Shaping an antibody against an acidic patch on an RNA-binding protein

A surface rich in carboxylates poses a chemical problem: a binder that covers these charges must make up for the water it displaces. This site, on an RNA-binding protein from an Acidobacteriota bacterium, mixes acidic side chains with tryptophans and neutral polar groups across helices and loops.

The target sequence: MTKLFIGNIPHASADTELQEWVESQGFQVESAQIIRDRSTGQSRGFGFVVLNEEWKLKDAINALNGQRMGGRVLTVNEALPQTPRSDGRAQRPSEPRDRRP

The starting antibody Fv: VH: EVQLLESGGGLVQPGGSLRLSCAASGFTVSDYLMSWVRQAPGKGLEWVSSIYRSGSLIYYADSVKGRFTISRDNSKNTLYLQMNSLRAEDTAVYYCARGGVSSRSYSNQLPVWGQGTTVTVSS VL: QAVLTQPASLSASPGASASLTCTLRSGISVGIRPIYWYQQKPGSPPQYLLRYFSDSNKQQGSGVPSRFSGSKDASANAGILLISGLQSEDEADYYCMIFYDNALVFGGGTKLTVL

Folding the sequences together gives this model.
């Protein structure tokens, strides 16, 4: 199964809406989860999608990255292993390490 | 067996309204993407609208936005298309179509179609 | 500018092959999206034939003969439906479809005549 990181997700989106949006783009989705603050329940603007193993990672990223959901242009990358926080830099589980240019 | 049966077509004047129904049997409409596709006489296929399984993800063709509303009634296992402010260019056969199952097919492949219902918009 | 362009008609002999093209508008890449194909005979609703994304990601519709196949021509930015071993019952209208910009988009259709 292919796991994707998806960023810039509309704040009000539900997990089911993310799943159905990815399905609308032509993919079979095993699961979708938007990451939320545990204390407030607010969306953190990113999530993870697990696709059927029949898809190549590159093809899925190329097809989904830069597409619109709810007026926002999504970023789609390979889901990376969680990295520990060190030296005060903020890093999120399974996100690209550096979001700045 | 899996079947879709459209109804509610007819003759209507420009500016009028119609409500199309698509009665489903052999499956539960809320488990699938459901779509309306139309075909004007002698013309090709034109997608009109889709409603996804959750009911909260809905898309419309630009040509019908603000005039048409897709909905469903799960207790009657029926898909609807409310058509308002009808125009001559809305004259077509309207098909109801069901998407694929998510575990083995993609939602947007439309493997099951009804026989269609005819809408004529004329003075 | 049409999103998908198909030739209006095509003729081929029984037993031959027909290659039906579906060209995407400049700026809409065929390489990053699946192409869906439908057959429609007079007086009937469309029938799903197949989906093609790549040789490793494709699907034949239920009951659709293997002589129907999909491919892509990247240099022409086009999807292709190949029908080999043409039979008289293959005479029909053929539509391609993609999901693009939150919409299902059909081509204008190709009328295939088997002479």
């Amino acid at each position: 199964m292919t796991k994707l990181f998806i960023g810039n997700i509309p704040h009000a989106s539900a997990d089911t809406e993310l799943q159905e949006w990815v399905e609308s783009q032509g993919f079979q989705v095993e699961s979708a989860q938007i990451i939320r603050d545990r204390s407030t329940g607010q969306s953190r603007g990113f999530g993870f999608v697990v696709l059927n193993e029949e898809w190549k990672l590159k093809d899925a990223i190329n097809a989904l990255n830069g597409q619109r959901m709810g007026g926002r242009v999504l970023t789609v990358n390979e889901a990376l292993p969680q990295t520990p926080r060190s030296d005060g830099r903020a890093q999120r589980p399974s996100e690209p390490r550096d979001r700045r240019p | 067996e899996v079947q879709l049966l459209e109804s509610g077509g007819g003759l209507v004047q420009p500016g009028g309204s119609l409500r199309l129904s698509c009665a489903a049997s052999g499956f539960t409409v809320s488990d699938y993407l459901m779509s309306w596709v139309r075909q004007a006489p002698g013309k090709g296929l034109e997608w009109v609208s889709s409603i996804y399984r959750s009911g909260s993800l809905i898309y419309y063709a630009d040509s019908v936005k603000g005039r048409f509303t897709i909905s469903r009634d799960n207790s009657k296992n029926t898909l609807y298309l409310q058509m308002n402010s009808l125009r001559a260019e809305d004259t077509a056969v309207y098909y109801c179509a069901r998407g694929g199952v998510s575990s083995r097919s993609y939602s947007n492949q439309l493997p099951v179609w009804g026989q269609g219902t005819t809408v004529t918009v004329s003075s | 500018q049409a999103v998908l362009t198909q030739p209006a008609s095509l003729s081929a002999s029984p037993g031959a092959s027909a290659s039906l093209t579906c060209t995407l508008r400049s700026g809409i890449s065929v390489g990053i999206r699946p192409i869906y194909w439908y057959q429609q005979k007079p007086g009937s609703p469309p029938q799903y034939l197949l989906r093609y994304f790549s040789d490793s990601n494709k699907q034949q519709g239920s009951g659709v003969p293997s002589r129907f196949s999909g491919s892509k021509d990247a240099s022409a930015n086009a999807g292709i439906l190949l029908i080999s071993g043409l039979q008289s019952e293959d005479e029909a209208d053929y539509y391609c479809m993609i999901f693009y910009d939150n919409a299902l988009v059909f081509g204008g259709g190709t009328k295939l005549t088997v002479l």

All structures here are modeled, and every verdict on binding is a prediction drawn from them rather than a measurement. Numbering runs sequentially along each chain. Antibody residues are marked heavy-chain or light-chain, and the residues they contact belong to the target. Each step modifies the best design so far, called the reference, and is compared with it.

What happens with heavy-chain Y59S and light-chain F99Y? The tyrosine, in CDR-H2, grazes target Trp21, while the phenylalanine, in CDR-L3, rests against Ser24 and Gln25. The result is a large predicted loss, and the pair is dropped. No reliable pose emerges, so either removing one ring or adding a hydroxyl to the other could be responsible.

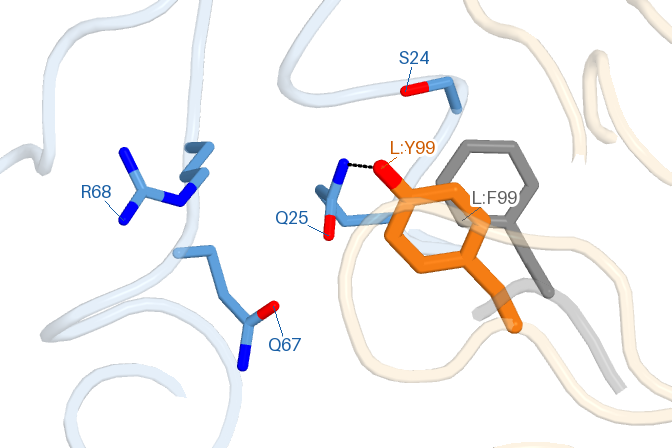
Light-chain F99Y near target Ser24 and Gln25, with the old side chain gray, the new one orange and target residues blue. These views use one predicted model apiece and draw its polar contacts as dashes; the discussion ignores those that don't recur across predictions.

How does heavy-chain Y106A fare with light-chain F99R? The CDR-H3 tyrosine covers target Gly26, Phe27 and Gln28, next to the phenylalanine's patch at Ser24 and Gln25. This variant is predicted to bind far more weakly. Its placement is uncertain, but giving up aromatic packing along one continuous stretch is a plausible cause.

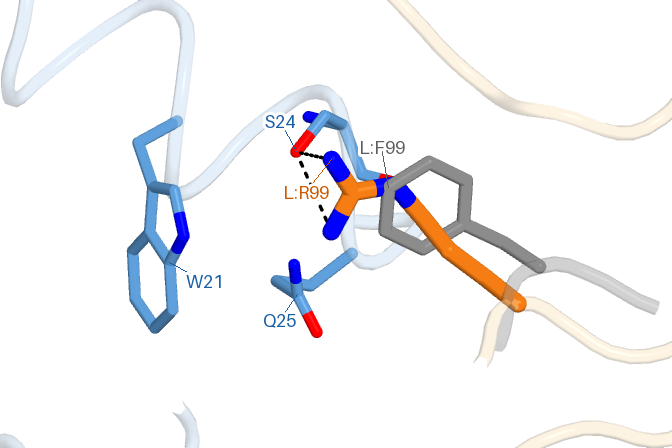
Light-chain F99R beside target Trp21, Ser24 and Gln25.

What about heavy-chain Y52D with light-chain N57Q? The tyrosine lies across target Glu20 and Ser24, and the CDR-L2 asparagine touches Trp55. The pair is predicted to destabilize the complex greatly. There is no dependable geometry to inspect, though aspartate would probably sacrifice packing and repel Glu20.

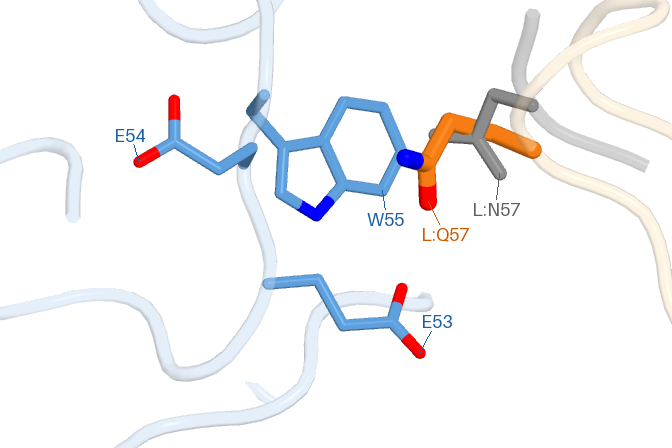
Light-chain N57Q near target Glu53, Glu54 and Trp55.

What follows from heavy-chain R53H/S105L/Y106S with light-chain I32M? The arginine forms a salt bridge to target Glu23 and a backbone hydrogen bond to Glu20. The serine brushes Gln28, the tyrosine covers Gly26 through Gln28, and the CDR-L1 isoleucine meets Asn62 and Ala63. A large loss is predicted, with no settled pose. Losing the positive charge and the tyrosine ring may both matter, but the effects cannot be separated.

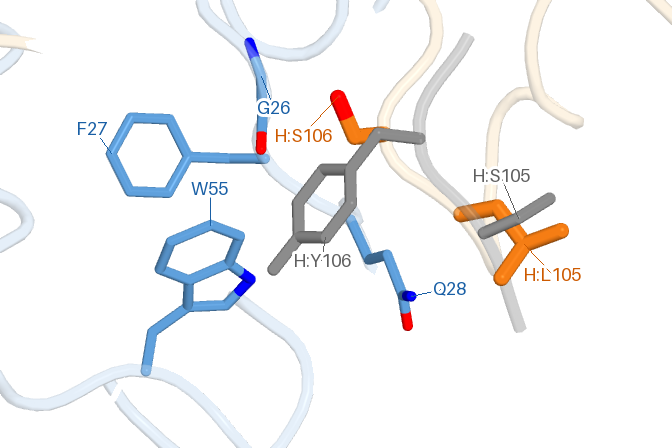
Heavy-chain S105L/Y106S by target Gly26, Phe27, Gln28 and Trp55.

How does the complex respond to heavy-chain Y52R/Y106P? These tyrosines contact the target helix at Glu20 and Ser24 and the following loop, respectively. Predicted binding is much weaker, and the antibody cannot be placed reliably. Arginine might complement the acidic helix, but both rings disappear, and proline may distort CDR-H3.

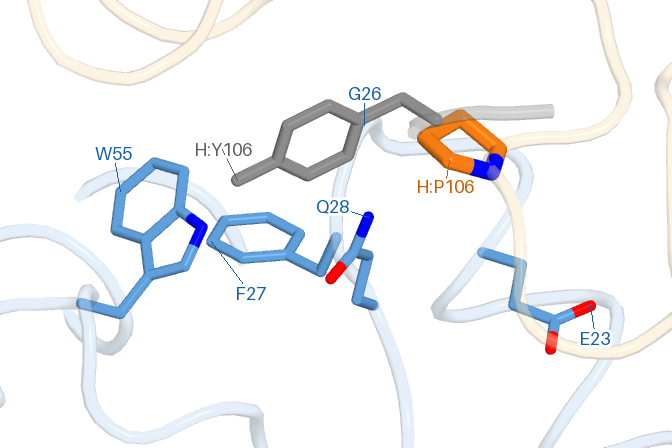
Heavy-chain Y106P near target Gly26, Phe27 and Gln28.

What does heavy-chain Y52K/R53N do? Both original residues engage target Glu20, with the tyrosine also reaching Ser24 and the arginine pairing with Glu23. The predicted loss is large, leaving the starting design as the reference. No trustworthy pose results; perhaps moving a positive charge one position along cannot replace the ring and the original salt bridge.

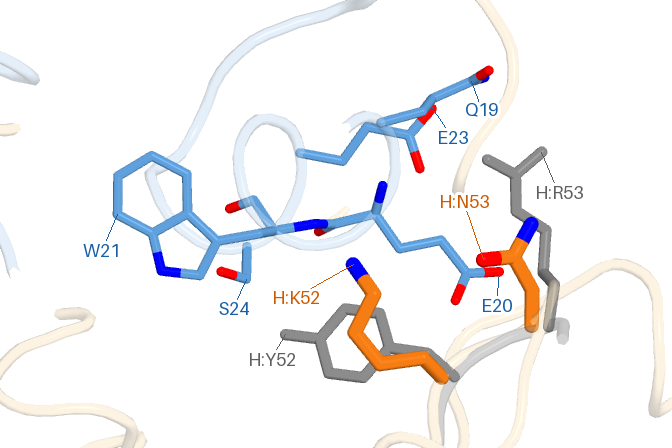
Heavy-chain Y52K/R53N laid onto the reference pose, near target Glu20, Glu23 and Ser24.

What comes of heavy-chain S56K with light-chain S56L/F99M/N102G? The heavy-chain serine hydrogen-bonds to target Glu17, while the light-chain serine has no steady partner. The phenylalanine contacts Ser24 and Gln25, and the asparagine skims Trp21 and Arg68. The combination is predicted to stabilize the complex and becomes the reference.

In a shifted pose, lysine forms a salt bridge with Glu17, methionine lies against Ser24 and Gly26, and glycine makes a backbone-to-backbone hydrogen bond with Ser24. Leucine makes no lasting contact. Heavy-chain Tyr59 gains a hydrogen bond to Ser24, while heavy-chain Asn108 loses its own. Glycine may let CDR-L3 approach more closely, although no substitution can claim the gain alone.

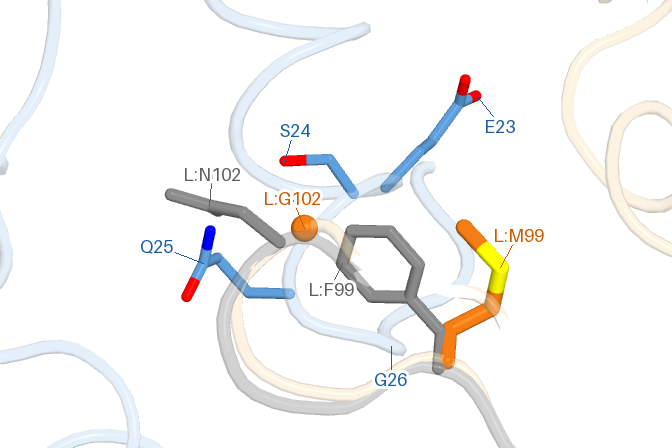
Light-chain F99M/N102G by target Ser24, Gln25 and Gly26, with the old binder laid onto the new pose.

How does this reference take heavy-chain S54N with light-chain I32F? The serine holds target Glu20 through backbone and side-chain hydrogen bonds, and the isoleucine sits among Phe27, Trp55, Asp59 and Ala63. The variant is predicted to bind far more weakly. Asparagine loses both bonds and touches Glu17, while phenylalanine trades Phe27 and Ala63 for Lys56. Both replacements may be too bulky for the original fit.

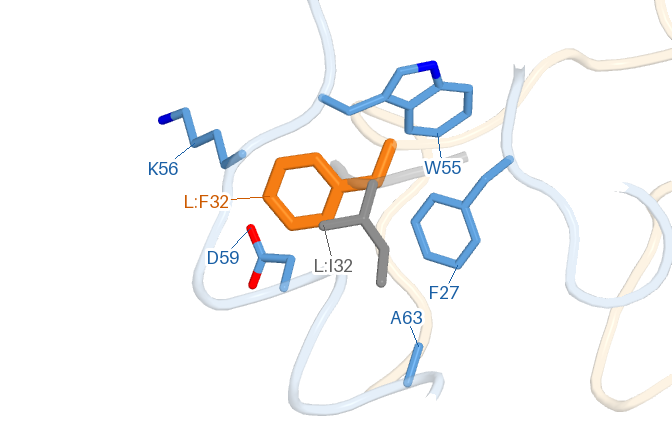
Light-chain I32F among target Phe27, Trp55, Lys56, Asp59 and Ala63.

What is the effect of heavy-chain S105G with light-chain R51M? Both the serine and the framework arginine only graze target Gln28. A large predicted loss follows. Glycine brushes Glu23 and Gln28, methionine has no steady contact, and the pose moves. Despite new light-chain contacts, heavy-chain Leu57 leaves Glu20 and heavy-chain Tyr59 leaves Ser24, suggesting that peripheral residues help position CDR-H2.

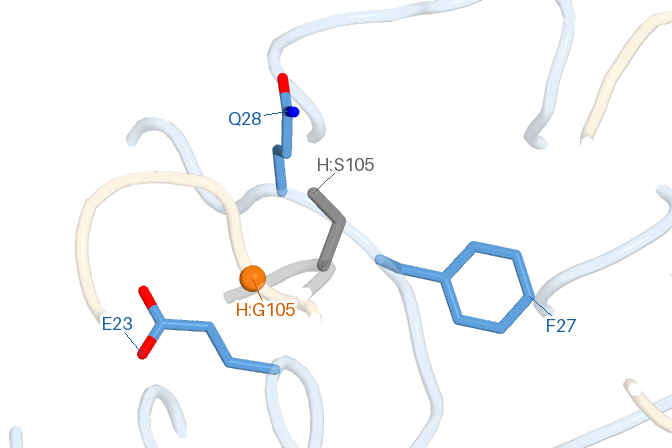
Heavy-chain S105G near target Glu23, Phe27 and Gln28, with the old binder laid onto the new pose.

What if heavy-chain Y52K accompanies light-chain M99K? Both outgoing residues touch target Ser24, the tyrosine also meeting Glu20 and the methionine Gly26. The pair is predicted to destabilize the complex severely. No clear binding mode remains, possibly because burying lysines against neutral groups costs more than nearby acids repay.

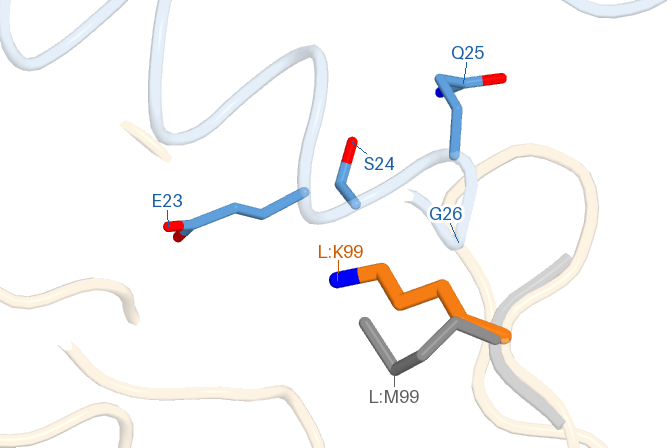
Light-chain M99K laid onto the reference pose, beside target Glu23 through Gly26.

Where does heavy-chain L57F with light-chain I32R lead? The leucine leans on target Glu20, and the isoleucine contacts Phe27, Trp55, Asp59 and Ala63. It leads to a predicted loss. Phenylalanine spreads over Glu17, Glu20 and Trp21, but heavy-chain Tyr52 loses its packing with Glu20. Arginine exchanges the isoleucine's contacts for a hydrogen bond to the Asp59 backbone, probably a poor trade.

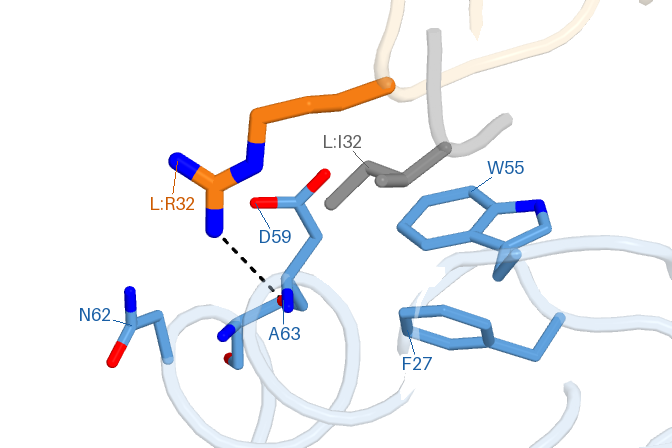
Light-chain I32R near target Phe27, Trp55, Asp59 and Ala63.

How do heavy-chain Y59N and light-chain R51T compare with the reference? The tyrosine lies against target Ser24 and hydrogen-bonds to it, while the arginine brushes Gln28. Weaker binding is predicted. Neither replacement keeps a steady contact, the pose shifts, and heavy-chain Lys56 loses its salt bridge. Asparagine is probably too short to reach Ser24.

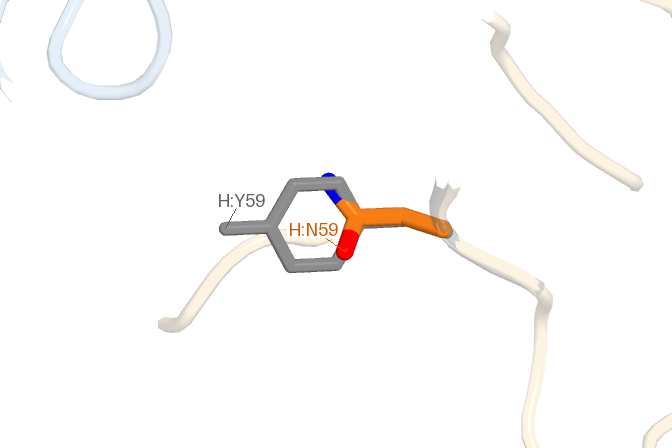
Heavy-chain Y59N, with the old binder laid onto the new pose and no target residue near enough to draw.

What changes with heavy-chain L57H/N108R? The leucine contacts target Glu20, and the asparagine just reaches Glu23. The pair is predicted to destabilize the complex. Histidine hydrogen-bonds to the Glu17 backbone and touches Glu20, Trp21 and Met69, but the new arginine finds no partner, and heavy-chain Arg53 loses a salt bridge to Glu20. That loss may outweigh the added contacts.

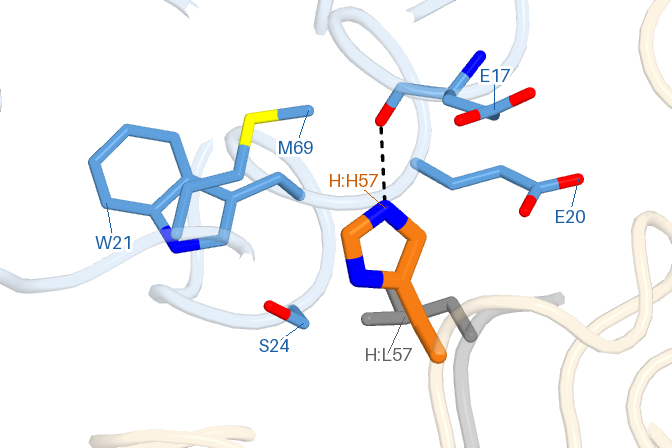
Heavy-chain L57H among target Glu17, Glu20, Trp21 and Met69.

What results from heavy-chain K56H with light-chain G102T? The lysine pairs with target Glu17, and the glycine bonds to the Ser24 backbone. The prediction is a large loss, without a credible pose. Branched threonine may obstruct the close backbone approach, while mostly neutral histidine would attract Glu17 less.

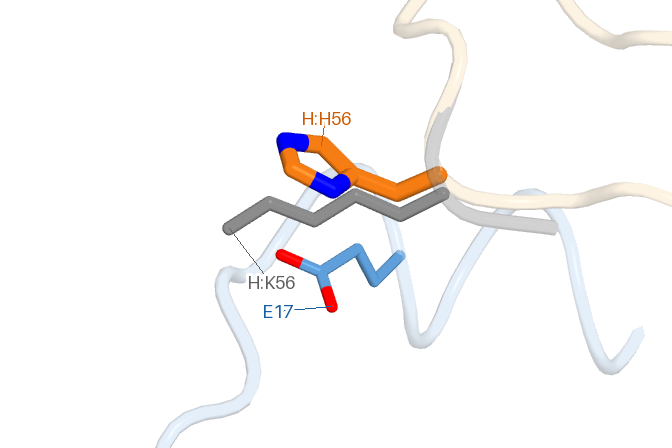
Heavy-chain K56H laid onto the reference pose, beside target Glu17.

And heavy-chain S54G with light-chain R33T? The serine hydrogen-bonds to target Glu20, while the arginine skims Gln25, Gly26 and Trp55. Predicted binding is essentially unchanged, so the reference stays. Threonine has no steady contact, but glycine preserves the backbone bond to Glu20, suggesting that this bond matters more than the serine hydroxyl.

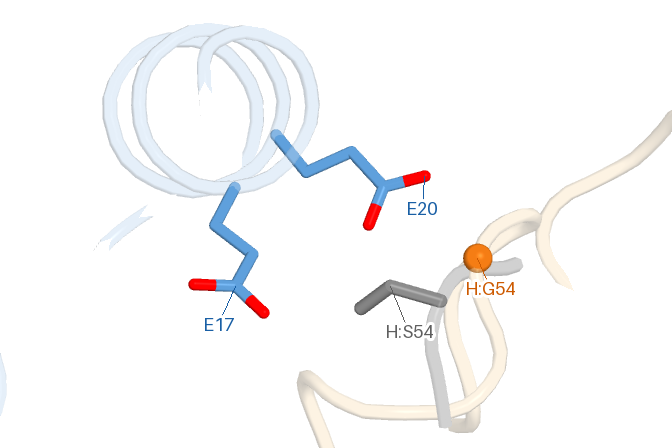
Heavy-chain S54G beside target Glu17 and Glu20.

How does heavy-chain S54R fare with light-chain I32V? The serine again starts at target Glu20, and the isoleucine among Phe27, Trp55, Asp59 and Ala63. This design is predicted to bind much more weakly, and its pose is unresolved. Arginine may crowd a position that accepts serine or glycine, while valine may leave packing incomplete.

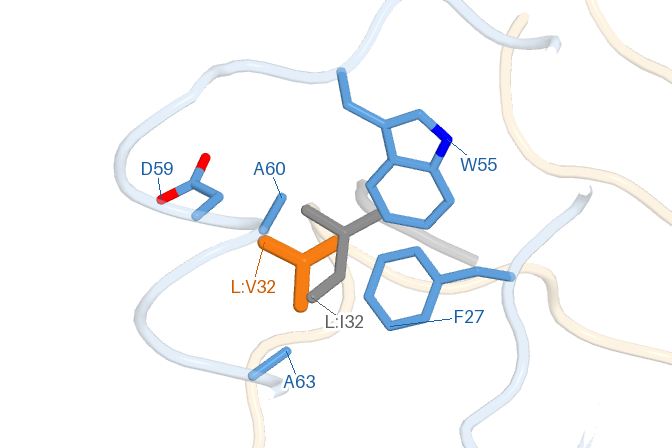
Light-chain I32V near target Phe27, Trp55, Asp59 and Ala63.

What does light-chain R33Y/D101N do? The arginine lightly touches target Gln25, Gly26 and Trp55, and the aspartate grazes Ser24, Gln25 and Gln67. This is a predicted gain, and both substitutions enter the reference. Tyrosine brushes Gln25, Gly26 and Ala63, while asparagine keeps the aspartate's neighbors. These faint contacts do not explain the gain, though removing a carboxylate near an acidic surface may help.

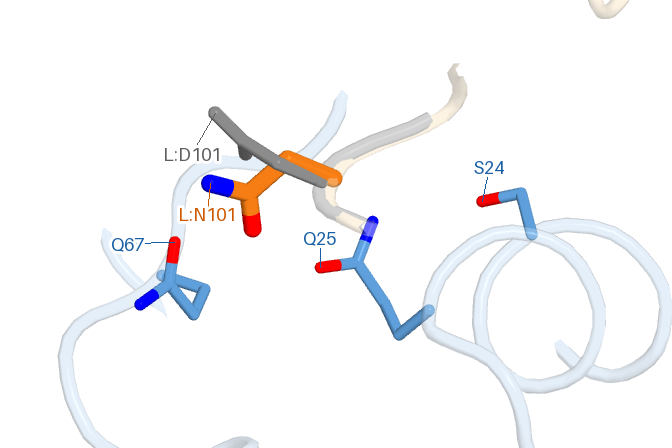
Light-chain D101N by target Ser24, Gln25 and Gln67.

What happens with heavy-chain Q109G/P111D? Neither CDR-H3 residue has a steady contact with the target. The variant is predicted to bind far more tightly and becomes the reference. The replacements also stay clear of the target. Heavy-chain Leu57 gains contact with Trp21, while heavy-chain Lys56 loses its Glu17 salt bridge and heavy-chain Asn108 its bond to the Glu23 backbone. The contacts leave so large a gain unexplained; a change in loop shape or flexibility is possible.

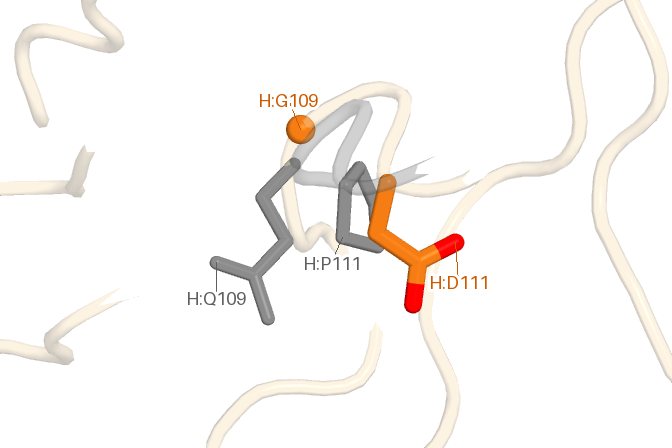
Heavy-chain Q109G/P111D, with no target residue near enough to draw.

The best design therefore carries heavy-chain S56K/Q109G/P111D and light-chain R33Y/S56L/F99M/D101N/N102G. Its interface is modeled with confidence, and it is predicted to bind far more tightly than the start.

Its sequence: VH: EVQLLESGGGLVQPGGSLRLSCAASGFTVSDYLMSWVRQAPGKGLEWVSSIYRSGKLIYYADSVKGRFTISRDNSKNTLYLQMNSLRAEDTAVYYCARGGVSSRSYSNGLDVWGQGTTVTVSS VL: QAVLTQPASLSASPGASASLTCTLRSGISVGIYPIYWYQQKPGSPPQYLLRYFSDLNKQQGSGVPSRFSGSKDASANAGILLISGLQSEDEADYYCMIMYNGALVFGGGTKLTVL

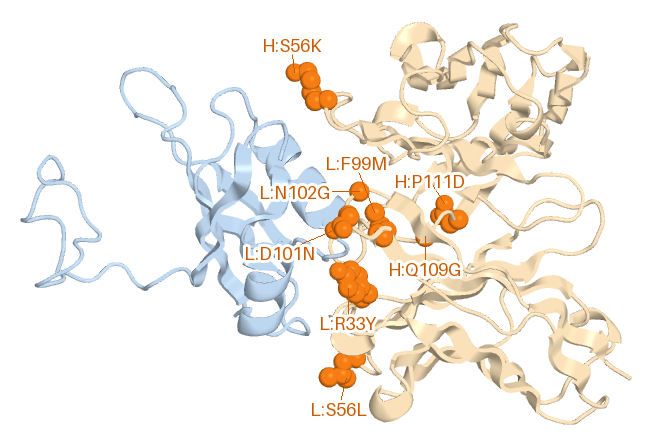
The final complex, with the target pale blue, the binder pale orange and substituted side chains as orange spheres.

The predictions favor a binder that holds the target helix from Glu17 to Ser24 with CDR-H2. That means aromatic packing from heavy-chain Tyr52, a salt bridge from heavy-chain Arg53 to Glu23, and a small residue at heavy-chain 54 whose backbone bonds to Glu20. Heavy-chain Leu57 covers Glu20 and Trp21, while heavy-chain Tyr59 and light-chain Gly102 hydrogen-bond to Ser24. Heavy-chain Lys56 lies against Glu17, though its salt bridge appears dispensable.

Around target Glu54, Trp55 and Asp59, the favored surface is largely nonpolar, formed by light-chain Ile32, Pro34, Phe53 and Leu56. Light-chain Ser54 adds a hydrogen bond to Glu54, and light-chain Asn57 bonds to Gln28 and Asn52. Away from direct contact, heavy-chain Gly109 and Asp111 are favored together.

Because substitutions always come in groups, the warnings are tentative. The predictions argue against charges at heavy-chain 52 or light-chain 99, larger residues at heavy-chain 54 or light-chain 102, and replacing light-chain Ile32, light-chain Arg51, heavy-chain Tyr59 or heavy-chain Tyr106. Acidic as this site is, they do not favor adding positive charge at the expense of close packing.